# Side-chain changes in a minibinder against molybdopterin-guanine dinucleotide biosynthesis protein A

An aspartate at the end of a loop, just ahead of a helix that begins with proline and tyrosine, marked the site examined here. The target was bacterial molybdopterin-guanine dinucleotide biosynthesis protein A, or possibly one domain of it, and the binder was a 91-residue miniprotein.

Target sequence: MDRDVVDVTRTGEYRLRLKFQDGTVGELDFAGFLSFSGVFAPLKDPAEFAKVRVDPELGTVVWPNGADLDPYVLYSRVTGAPLPGQA

Starting binder: SEENLKLLSEEEAEKKAEKTLKIAERLAKEFNVKVKNVRVVVKLYEDEKGEEILLLMVYFYGENGEQISALPKRVKMEEVEGYIEEFLKQQ

A model of the two together, with the target as the first chain:
């Protein structure tokens, strides 16, 4: 899908550069974006956050415990585009 | 660790996502989990026996917009309700 994440690069303690399948590139600071609760609690440790990778089947970023982020929300935050299905 | 799965059309996957969304919304109310929004993403596969397998991603968003997610999981359609229920009981 054109909003799939296809590449991730860590650019700061909680900052990631994301590339999407449609060629869009953007950076986000996750320190204010993530609640660091539930499945995301381990990511408060910057060393665990740094273990992020792209899962091509999911089309988004995942961490070793299996936690993932909604790629449509990531795309929306990078571009300012509204989420699909929001009315 | 995927098996030899055949990816089916997005149109069919969207039908499963719509059904799953209704289940997720009903169960969130039933378990009194406060959510502002729910999003469901499905990739739909057919296994070697011709059975449909959903790669299911259910994203709940709390009142402050924070993502509250179950981990992604491969399930059959009849297992969707139990999977969501098990996650919501832990909230």
């Amino acid at each position: 899908m054109d909003r799939d994440v296809v590449d991730v690069t860590r650019t700061g303690e909680y900052r990631l550069r994301l590339k999407f399948q449609d060629g869009t590139v953007g950076e986000l600071d996750f320190a204010g974006f993530l609640s660091f609760s539930g499945v995301f609690a381990p990511l408060k440790d910057p060393a665990e956050f740094a273990k992020v990778r792209v899962d091509p089947e999911l089309g988004t970023v995942v961490w070793p415990n299996g936690a993932d982020l909604d790629p449509y929300v990531l795309y929306s935050r990078v571009t300012g585009a509204p989420l699909p299905g929001q009315a | 660790s995927e098996e030899n799965l055949k990816l089916l059309s997005e149109e069919e996957a969207e039908k499963k996502a719509e059904k799953t969304l209704k289940i997720a919304e009903r169960l969130a109310k039933e378990f009194n989990v406060k959510v502002k929004n729910v999003r469901v993403v499905v990739k739909l596969y057919e296994d070697e026996k011709g059975e449909e397998i959903l790669l299911l991603m259910v994203y709940f968003y709390g009142e402050n917009g924070e993502q509250i997610s179950a981990l992604p999981k491969r399930v059959k359609m009849e297992e969707v309700e139990g999977y969501i229920e098990e996650f919501l009981k832990q909230q």

All structures and effects were computed, and none was measured. Each design was made from and compared with the working design, the best up to that point, and its changes were carried forward only if it ranked higher.

## 1. S69D+A70W

S69D+A70W made predicted binding much weaker. In a binder loop, Ser69 had grazed the target's Val39, Phe40 and Asp68. Aspartate instead lay against Gly38 and Val39, hydrogen-bonding to the Val39 backbone. The binder's Ala70 had no consistent contact, and tryptophan only brushed target Asp68. Added charge and bulk may have suited this loop poorly, though the contacts did not explain the loss.

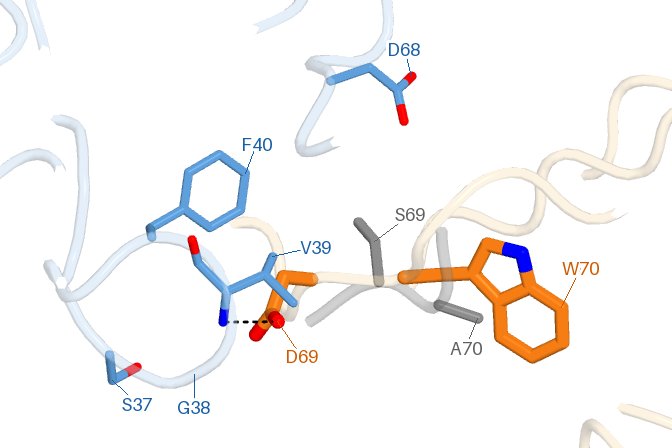
S69D+A70W near target Gly38, Val39, Phe40 and Asp68, with old side chains gray, new ones orange and target residues blue. Only one of the repeated predictions is pictured each time, with dashes for its possible hydrogen bonds; some don't hold up in repeat predictions, and the text doesn't count them.

## 2. K43H+M57W

K43H+M57W left the binder with a far weaker expected hold on the target. Binder Lys43, on the first strand, had hydrogen-bonded to the backbone of target Glu57, while binder Met57, on the second, rested on target Leu58. No reliable binding arrangement emerged. Replacing long, flexible side chains with rigid rings may have spoiled the fit.

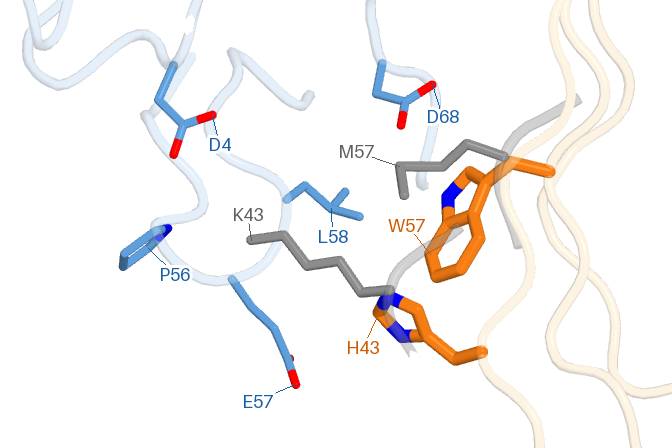
K43H+M57W with target Asp4, Glu57, Leu58 and Asp68.

## 3. R39I+M57N

With R39I+M57N applied, modelled binding was sharply reduced. Arg39, on the binder's first strand, had formed a salt bridge with target Asp70 and lain against Tyr72. Isoleucine could not pair with that charge, and asparagine offered target Leu58 less nonpolar surface than methionine. Either could have mattered, but the binder could not be placed with confidence.

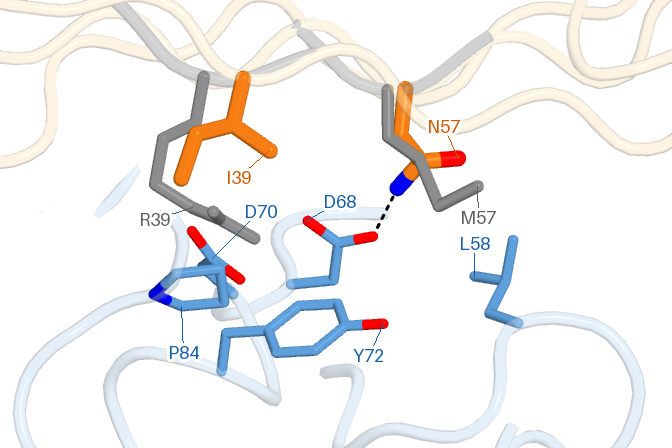
R39I+M57N with target Leu58, Asp68, Asp70 and Tyr72.

## 4. E10Q+R74V

The prediction for E10Q+R74V was a loss in affinity. Glu10, in the binder's first helix, had only skimmed target Met1, and glutamine made no lasting contact. Valine removed the salt bridge from Arg74, on the binder's third strand, to target Glu57. That seemed the likelier cause, although the pair did not isolate it.

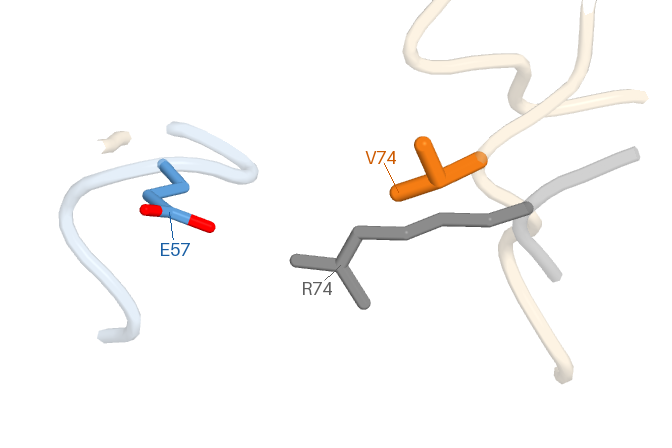
R74V beside target Glu57.

## 5. A70W

A70W was introduced alone, and computed affinity fell. The tryptophan again just brushed target Asp68, adding bulk to the binder loop with little packing in return. The loss was smaller than in design 1, suggesting that S69D had added to the penalty there.

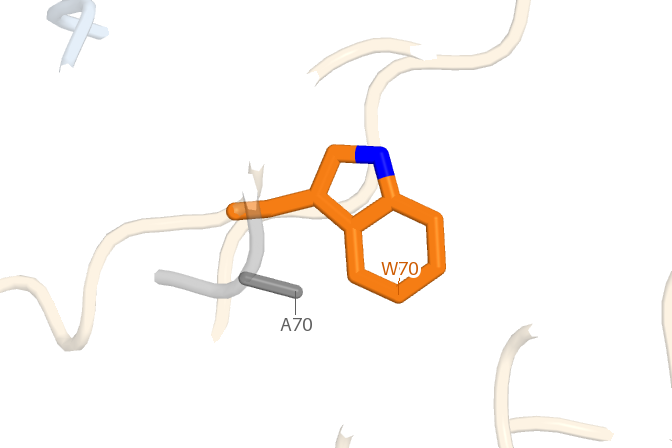
A70W, with no target residue close enough to be drawn.

## 6. M57Q+L71H

M57Q+L71H made modelled binding weaker. Binder Gln57 still lay against target Leu58 and added a hydrogen bond to its backbone. On the binder's third strand, Leu71 had covered target Val39 and Gly66; histidine hydrogen-bonded to the Gly66 backbone but lost Val39. Binder Lys43 gained a salt bridge with target Asp4. The new polar contacts apparently did not repay the loss of hydrophobic surface.

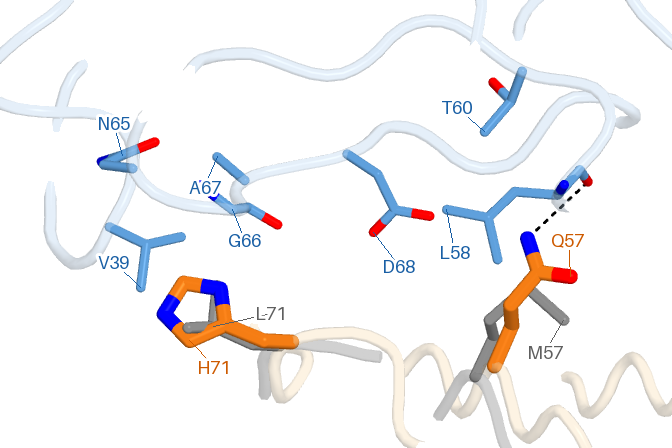
M57Q+L71H with target Val39, Leu58 and Gly66.

## 7. R39E+Y61I

R39E+Y61I left the binder gripping the target far less tightly in the prediction. Binder Glu39 put a negative charge beside target Asp70, where arginine had formed a salt bridge. On the binder's second strand, isoleucine kept Tyr61's contact with target Val73 but lost its packing and hydrogen bond with Asp70. Both changes thus took a partner from the same carboxylate, and their effects could not be separated.

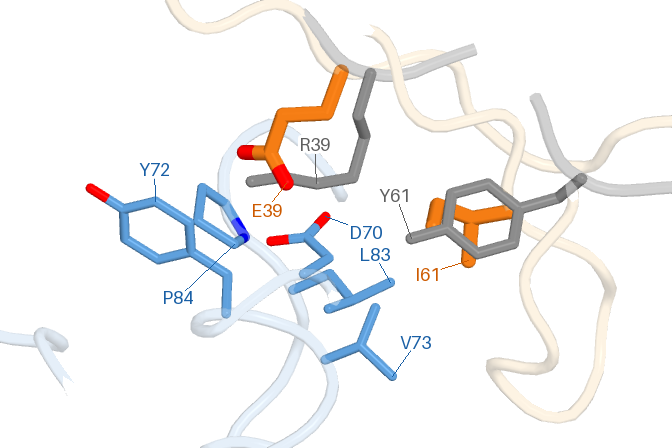
R39E+Y61I with target Asp70, Tyr72 and Val73.

## 8. E10W+L55H

With E10W+L55H applied, predicted binding was reduced. Binder Trp10 settled against target Met1 and Asp2. On the binder's second strand, Leu55 had touched target Glu57 and Leu58, but the more polar histidine kept only Glu57.

Elsewhere, binder Lys43 and Tyr45 lost their hydrogen bonds to target Glu57, and Lys43 paired with Asp4. Binder Arg39 exchanged target Tyr72 for Leu83, while binder Val41 reached Tyr72. Poorer contact around the target's Glu57 and Leu58 may have outweighed the gains.

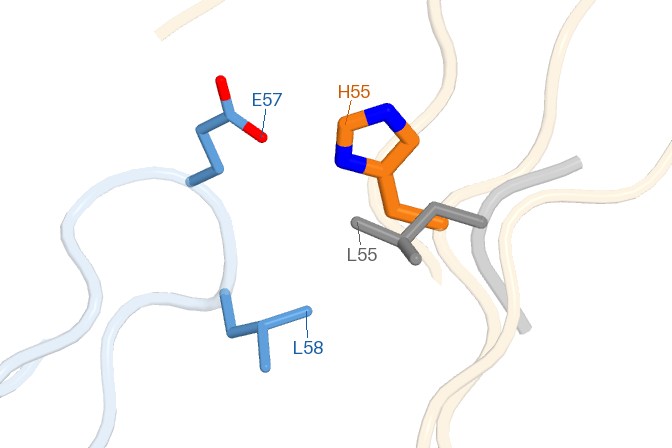
L55H beside target Glu57 and Leu58.

## 9. R39N+Y59K

For R39N+Y59K, the computed result was a large loss in affinity, with no dependable placement of the binder. Tyr59, on the binder's second strand, had hydrogen-bonded to target Asp68 and spanned Asp68, Leu69 and Asp70. Lysine offered a complementary charge but no flat ring, while asparagine at binder position 39 could not form the salt bridge to target Asp70. Either loss may have unseated the binder.

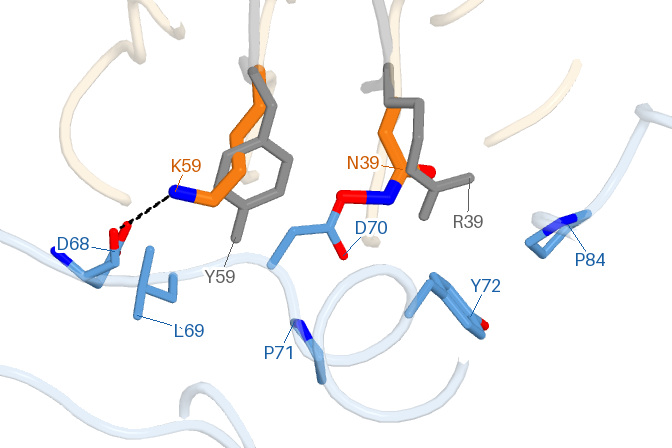
R39N+Y59K with target Asp68, Leu69, Asp70 and Tyr72.

## 10. V41I

V41I modified the binder's first strand, and predicted affinity rose. Valine had made no consistent contact, whereas isoleucine reached the rings of Pro71 and Tyr72 at the start of a target helix. One extra carbon probably closed a hydrophobic gap while preserving the branched shape that suits a strand. V41I was carried into the working design.

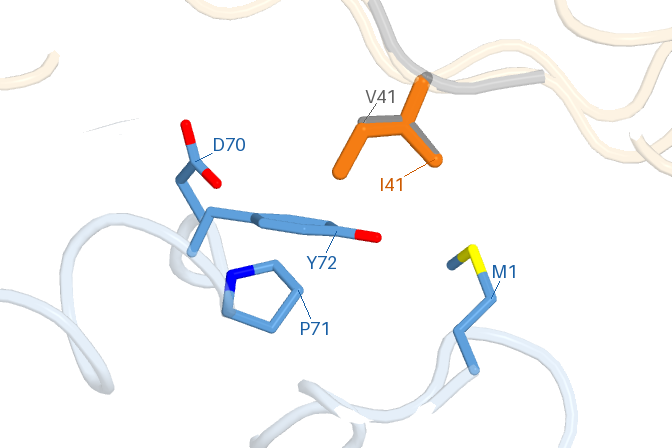
V41I with target Asp70, Pro71 and Tyr72.

## 11. K43E

K43E made computed binding much weaker. Binder Lys43 had lain along target Glu57 and hydrogen-bonded to its backbone, but glutamate merely grazed Met1 and Glu57. A carboxylate cannot donate that bond and was probably unwelcome near an acidic residue. Together with design 2, this suggested a need for a long, positively charged donor.

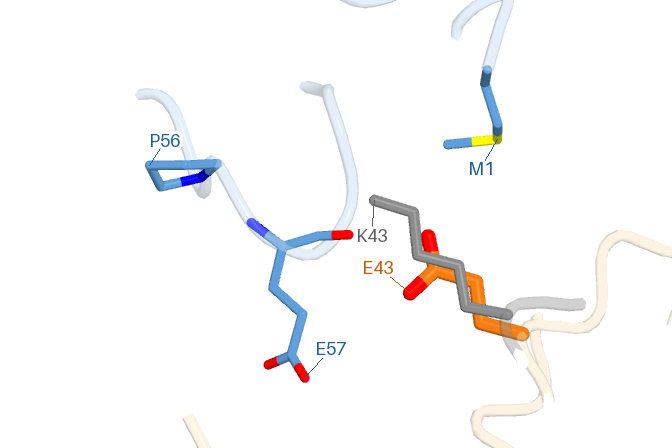
K43E with target Met1, Pro56 and Glu57.

## 12. L55W

L55W left the binder with a much looser modelled hold. Like leucine, tryptophan contacted target Glu57 and Leu58, but binder Leu71 lost its contact with target Gly66. The large ring may have shifted the binder's sheet against the target, although so modest a contact change did not fully explain the loss.

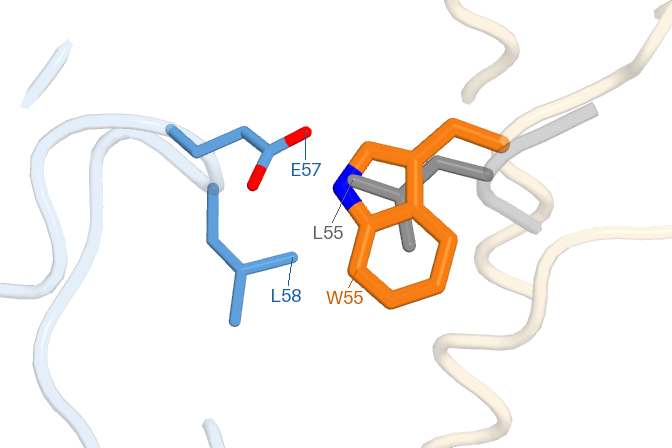
L55W beside target Glu57 and Leu58.

## 13. E66D+Q67L

With E66D+Q67L applied, expected binding was reduced. At binder loop position 66, either acid only skimmed target Ser35. Binder Gln67 had hydrogen-bonded to the backbone of target Asp68 and Asp70 and touched Leu69; leucine, lacking an amide, rested on Phe40 instead.

Binder Tyr61 also lost target Asp70, and binder Arg39 lost target Tyr72. New contacts from binder Glu10 to the target's Met1 backbone, and from binder Ser69 to target Phe40, apparently did not offset the disrupted network.

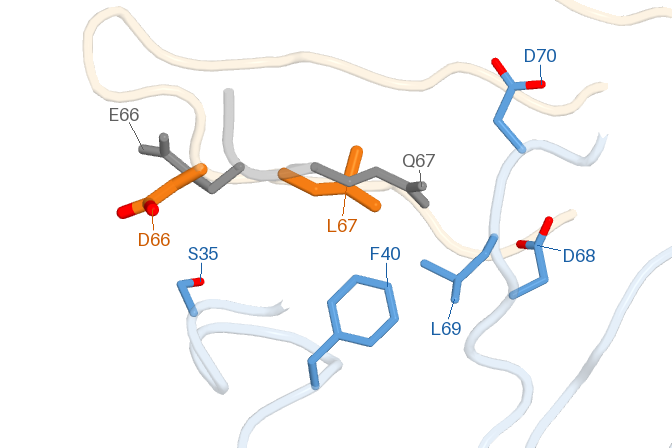
E66D+Q67L with target Ser35, Phe40, Asp68, Leu69 and Asp70.

## 14. R74I

The prediction for R74I was lower affinity. Isoleucine gave up the salt bridge with target Glu57 and found no stable replacement. Binder Ala70 gained contact with target Phe40 and Ala67, while binder Leu71 lost Ala67. This single change supported the inference from design 4 that the charge pair was useful.

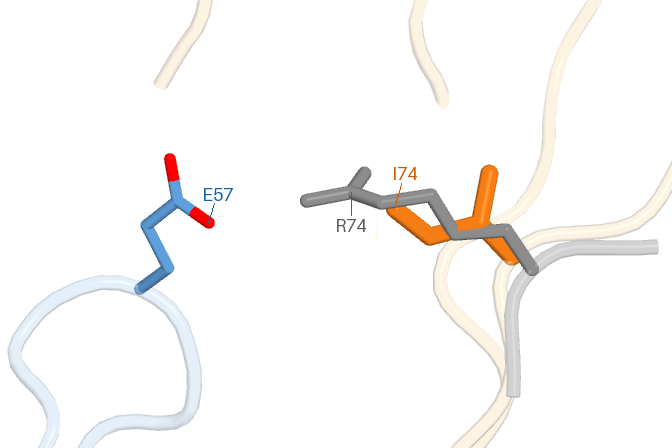
R74I beside target Glu57.

## 15. R39W

R39W was introduced, and modelled affinity fell steeply. Tryptophan lay against target Pro84, abandoning arginine's salt bridge with Asp70 and its contact with Tyr72. Binder Tyr59 gained contact with target Pro71. Every replacement of binder Arg39 had removed the positive charge and accompanied a large predicted loss, pointing to the salt bridge as an anchor.

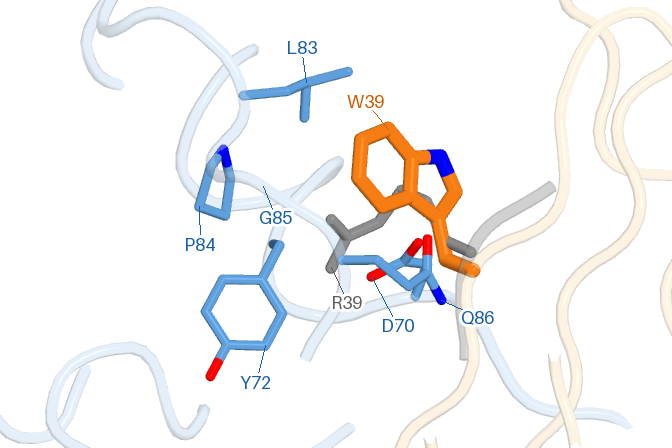
R39W with target Asp70, Tyr72, Leu83 and Pro84.

## 16. Y59W+Q67A

Y59W+Q67A made predicted binding far weaker. Binder Trp59 preserved tyrosine's contacts and added a hydrogen bond to the backbone of target Asp68. Binder Ala67 lost glutamine's backbone hydrogen bonds and only grazed target Phe40. Binder Lys43 paired with target Asp4.

As in design 13, binder Tyr61 lost target Asp70 and binder Arg39 lost target Tyr72. Gln67 may therefore have helped to position those residues, though the larger ring could also have contributed.

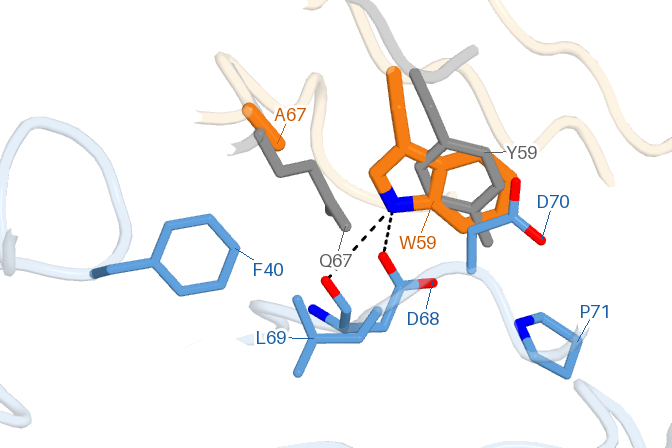
Y59W+Q67A with target Phe40, Asp68, Leu69 and Asp70.

## 17. L71Q

L71Q left the binder less tightly bound in the prediction. Glutamine retained leucine's contacts with target Val39 and Gly66 but lost Ala67. Like histidine in design 6, it brought a polar group to a largely nonpolar patch, which probably suited leucine better.

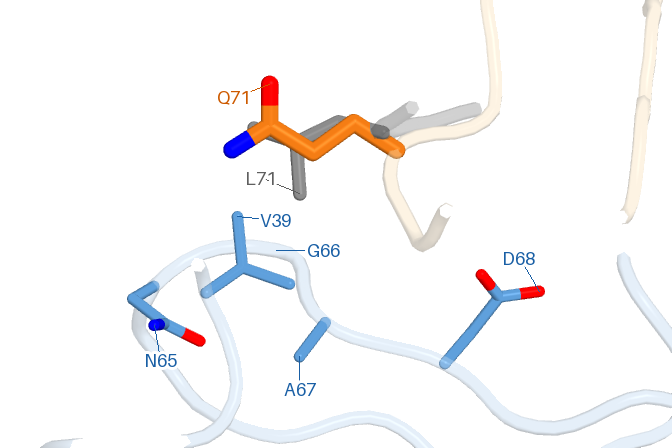
L71Q with target Val39, Gly66 and Ala67.

## 18. Y59R

With Y59R applied, computed binding was greatly reduced. Arginine formed salt bridges with target Asp68 and Asp70 but lost tyrosine's packing against Asp68 and Leu69. Binder Arg39, Ile41 and Tyr61 also lost packing against target Tyr72, Pro71 and Asp70, respectively. Since designs with lysine or tryptophan here had also fared poorly, tyrosine's particular shape seemed to matter more than charge.

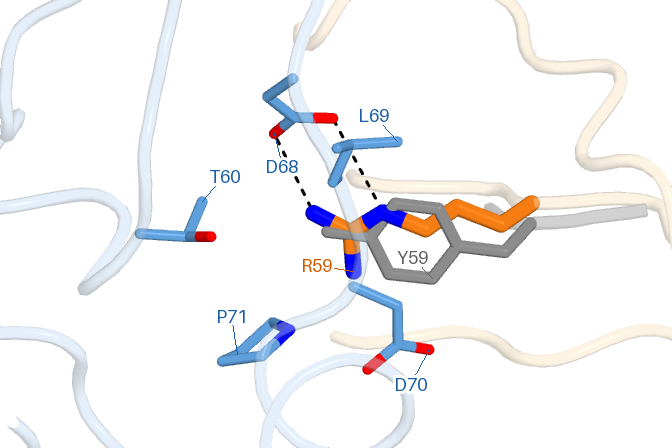
Y59R with target Asp68, Leu69, Asp70 and Pro71.

## 19. E2L+P72N

For E2L+P72N, the prediction was a gain in affinity. Near the binder's N terminus, Glu2 had made no consistent contact; leucine removed a negative charge and lay against target Glu57. On the binder's third strand, asparagine kept Pro72's contact with target Leu58 and replaced its packing against Asp68 with a hydrogen bond, which proline cannot donate.

Binder Arg39 gained target Leu83, and binder Tyr59 gained target Pro71. Binder Lys43 traded packing on target Glu57 for a salt bridge with Asp4. Binder Tyr45 lost its hydrogen bond to target Glu57, and binder Tyr61 its packing against target Asp70. Both changes plausibly suited this acidic surface, but neither was tested alone. Both were retained.

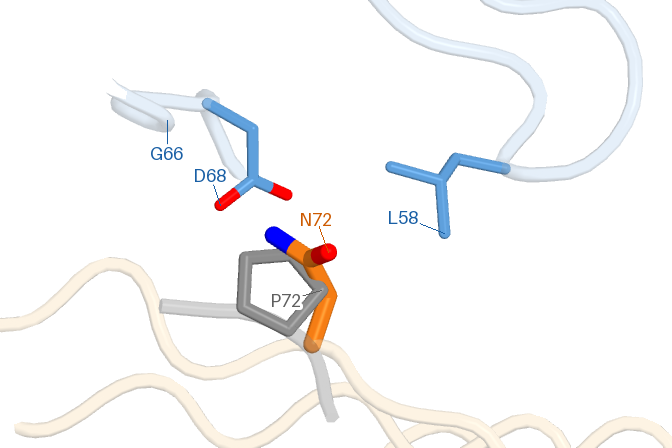
P72N with target Leu58, Gly66 and Asp68.

## Final design

Design 19, carrying E2L+V41I+P72N, was the best overall. Its interface was predicted with confidence, and its computed binding was far stronger than that of the starting binder.

Final binder: SLENLKLLSEEEAEKKAEKTLKIAERLAKEFNVKVKNVRVIVKLYEDEKGEEILLLMVYFYGENGEQISALNKRVKMEEVEGYIEEFLKQQ

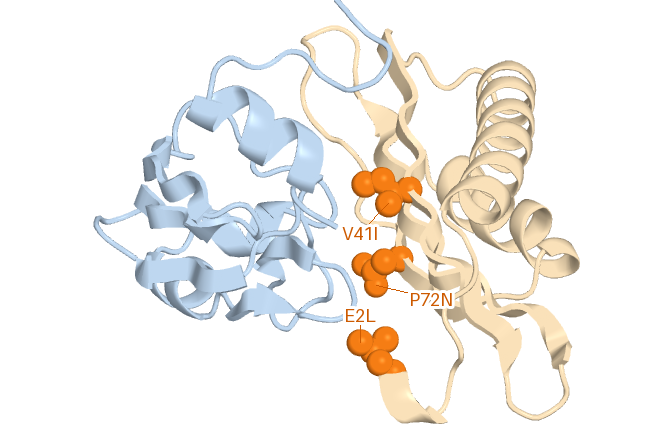
The final complex, with the target pale blue, the binder pale orange and the side chains that differ from the start as orange spheres.

## What the target wanted from a binder

The predictions favored a close fit to the target's Asp68–Asp70 loop. On the binder, this meant arginine at 39 for the salt bridge to Asp70 and tyrosine at 59 to cover the loop and hydrogen-bond to Asp68. Binder Gln67 bound the loop's backbone, while binder Tyr61 and Asn72 hydrogen-bonded to target Asp70 and Asp68, respectively, although these three were changed only in pairs with other residues. Around target Glu57, the predictions favored long, positive side chains at binder positions 43 and 74.

Nonpolar patches were best served by moderately sized hydrophobic residues: binder Ile41 against target Pro71 and Tyr72, and binder Leu55 and Met57 against target Leu58. Binder Leu2 lay along target Glu57. Leucine was also preferred at binder position 71, though it was not among the final design's contacts.

The predictions argued against acids at binder positions 39 and 43, tryptophan at 39, 55 or 70, and polar replacements for the hydrophobic residues at 55, 57 and 71. New hydrogen bonds or salt bridges generally did not help when they came at the cost of existing packing.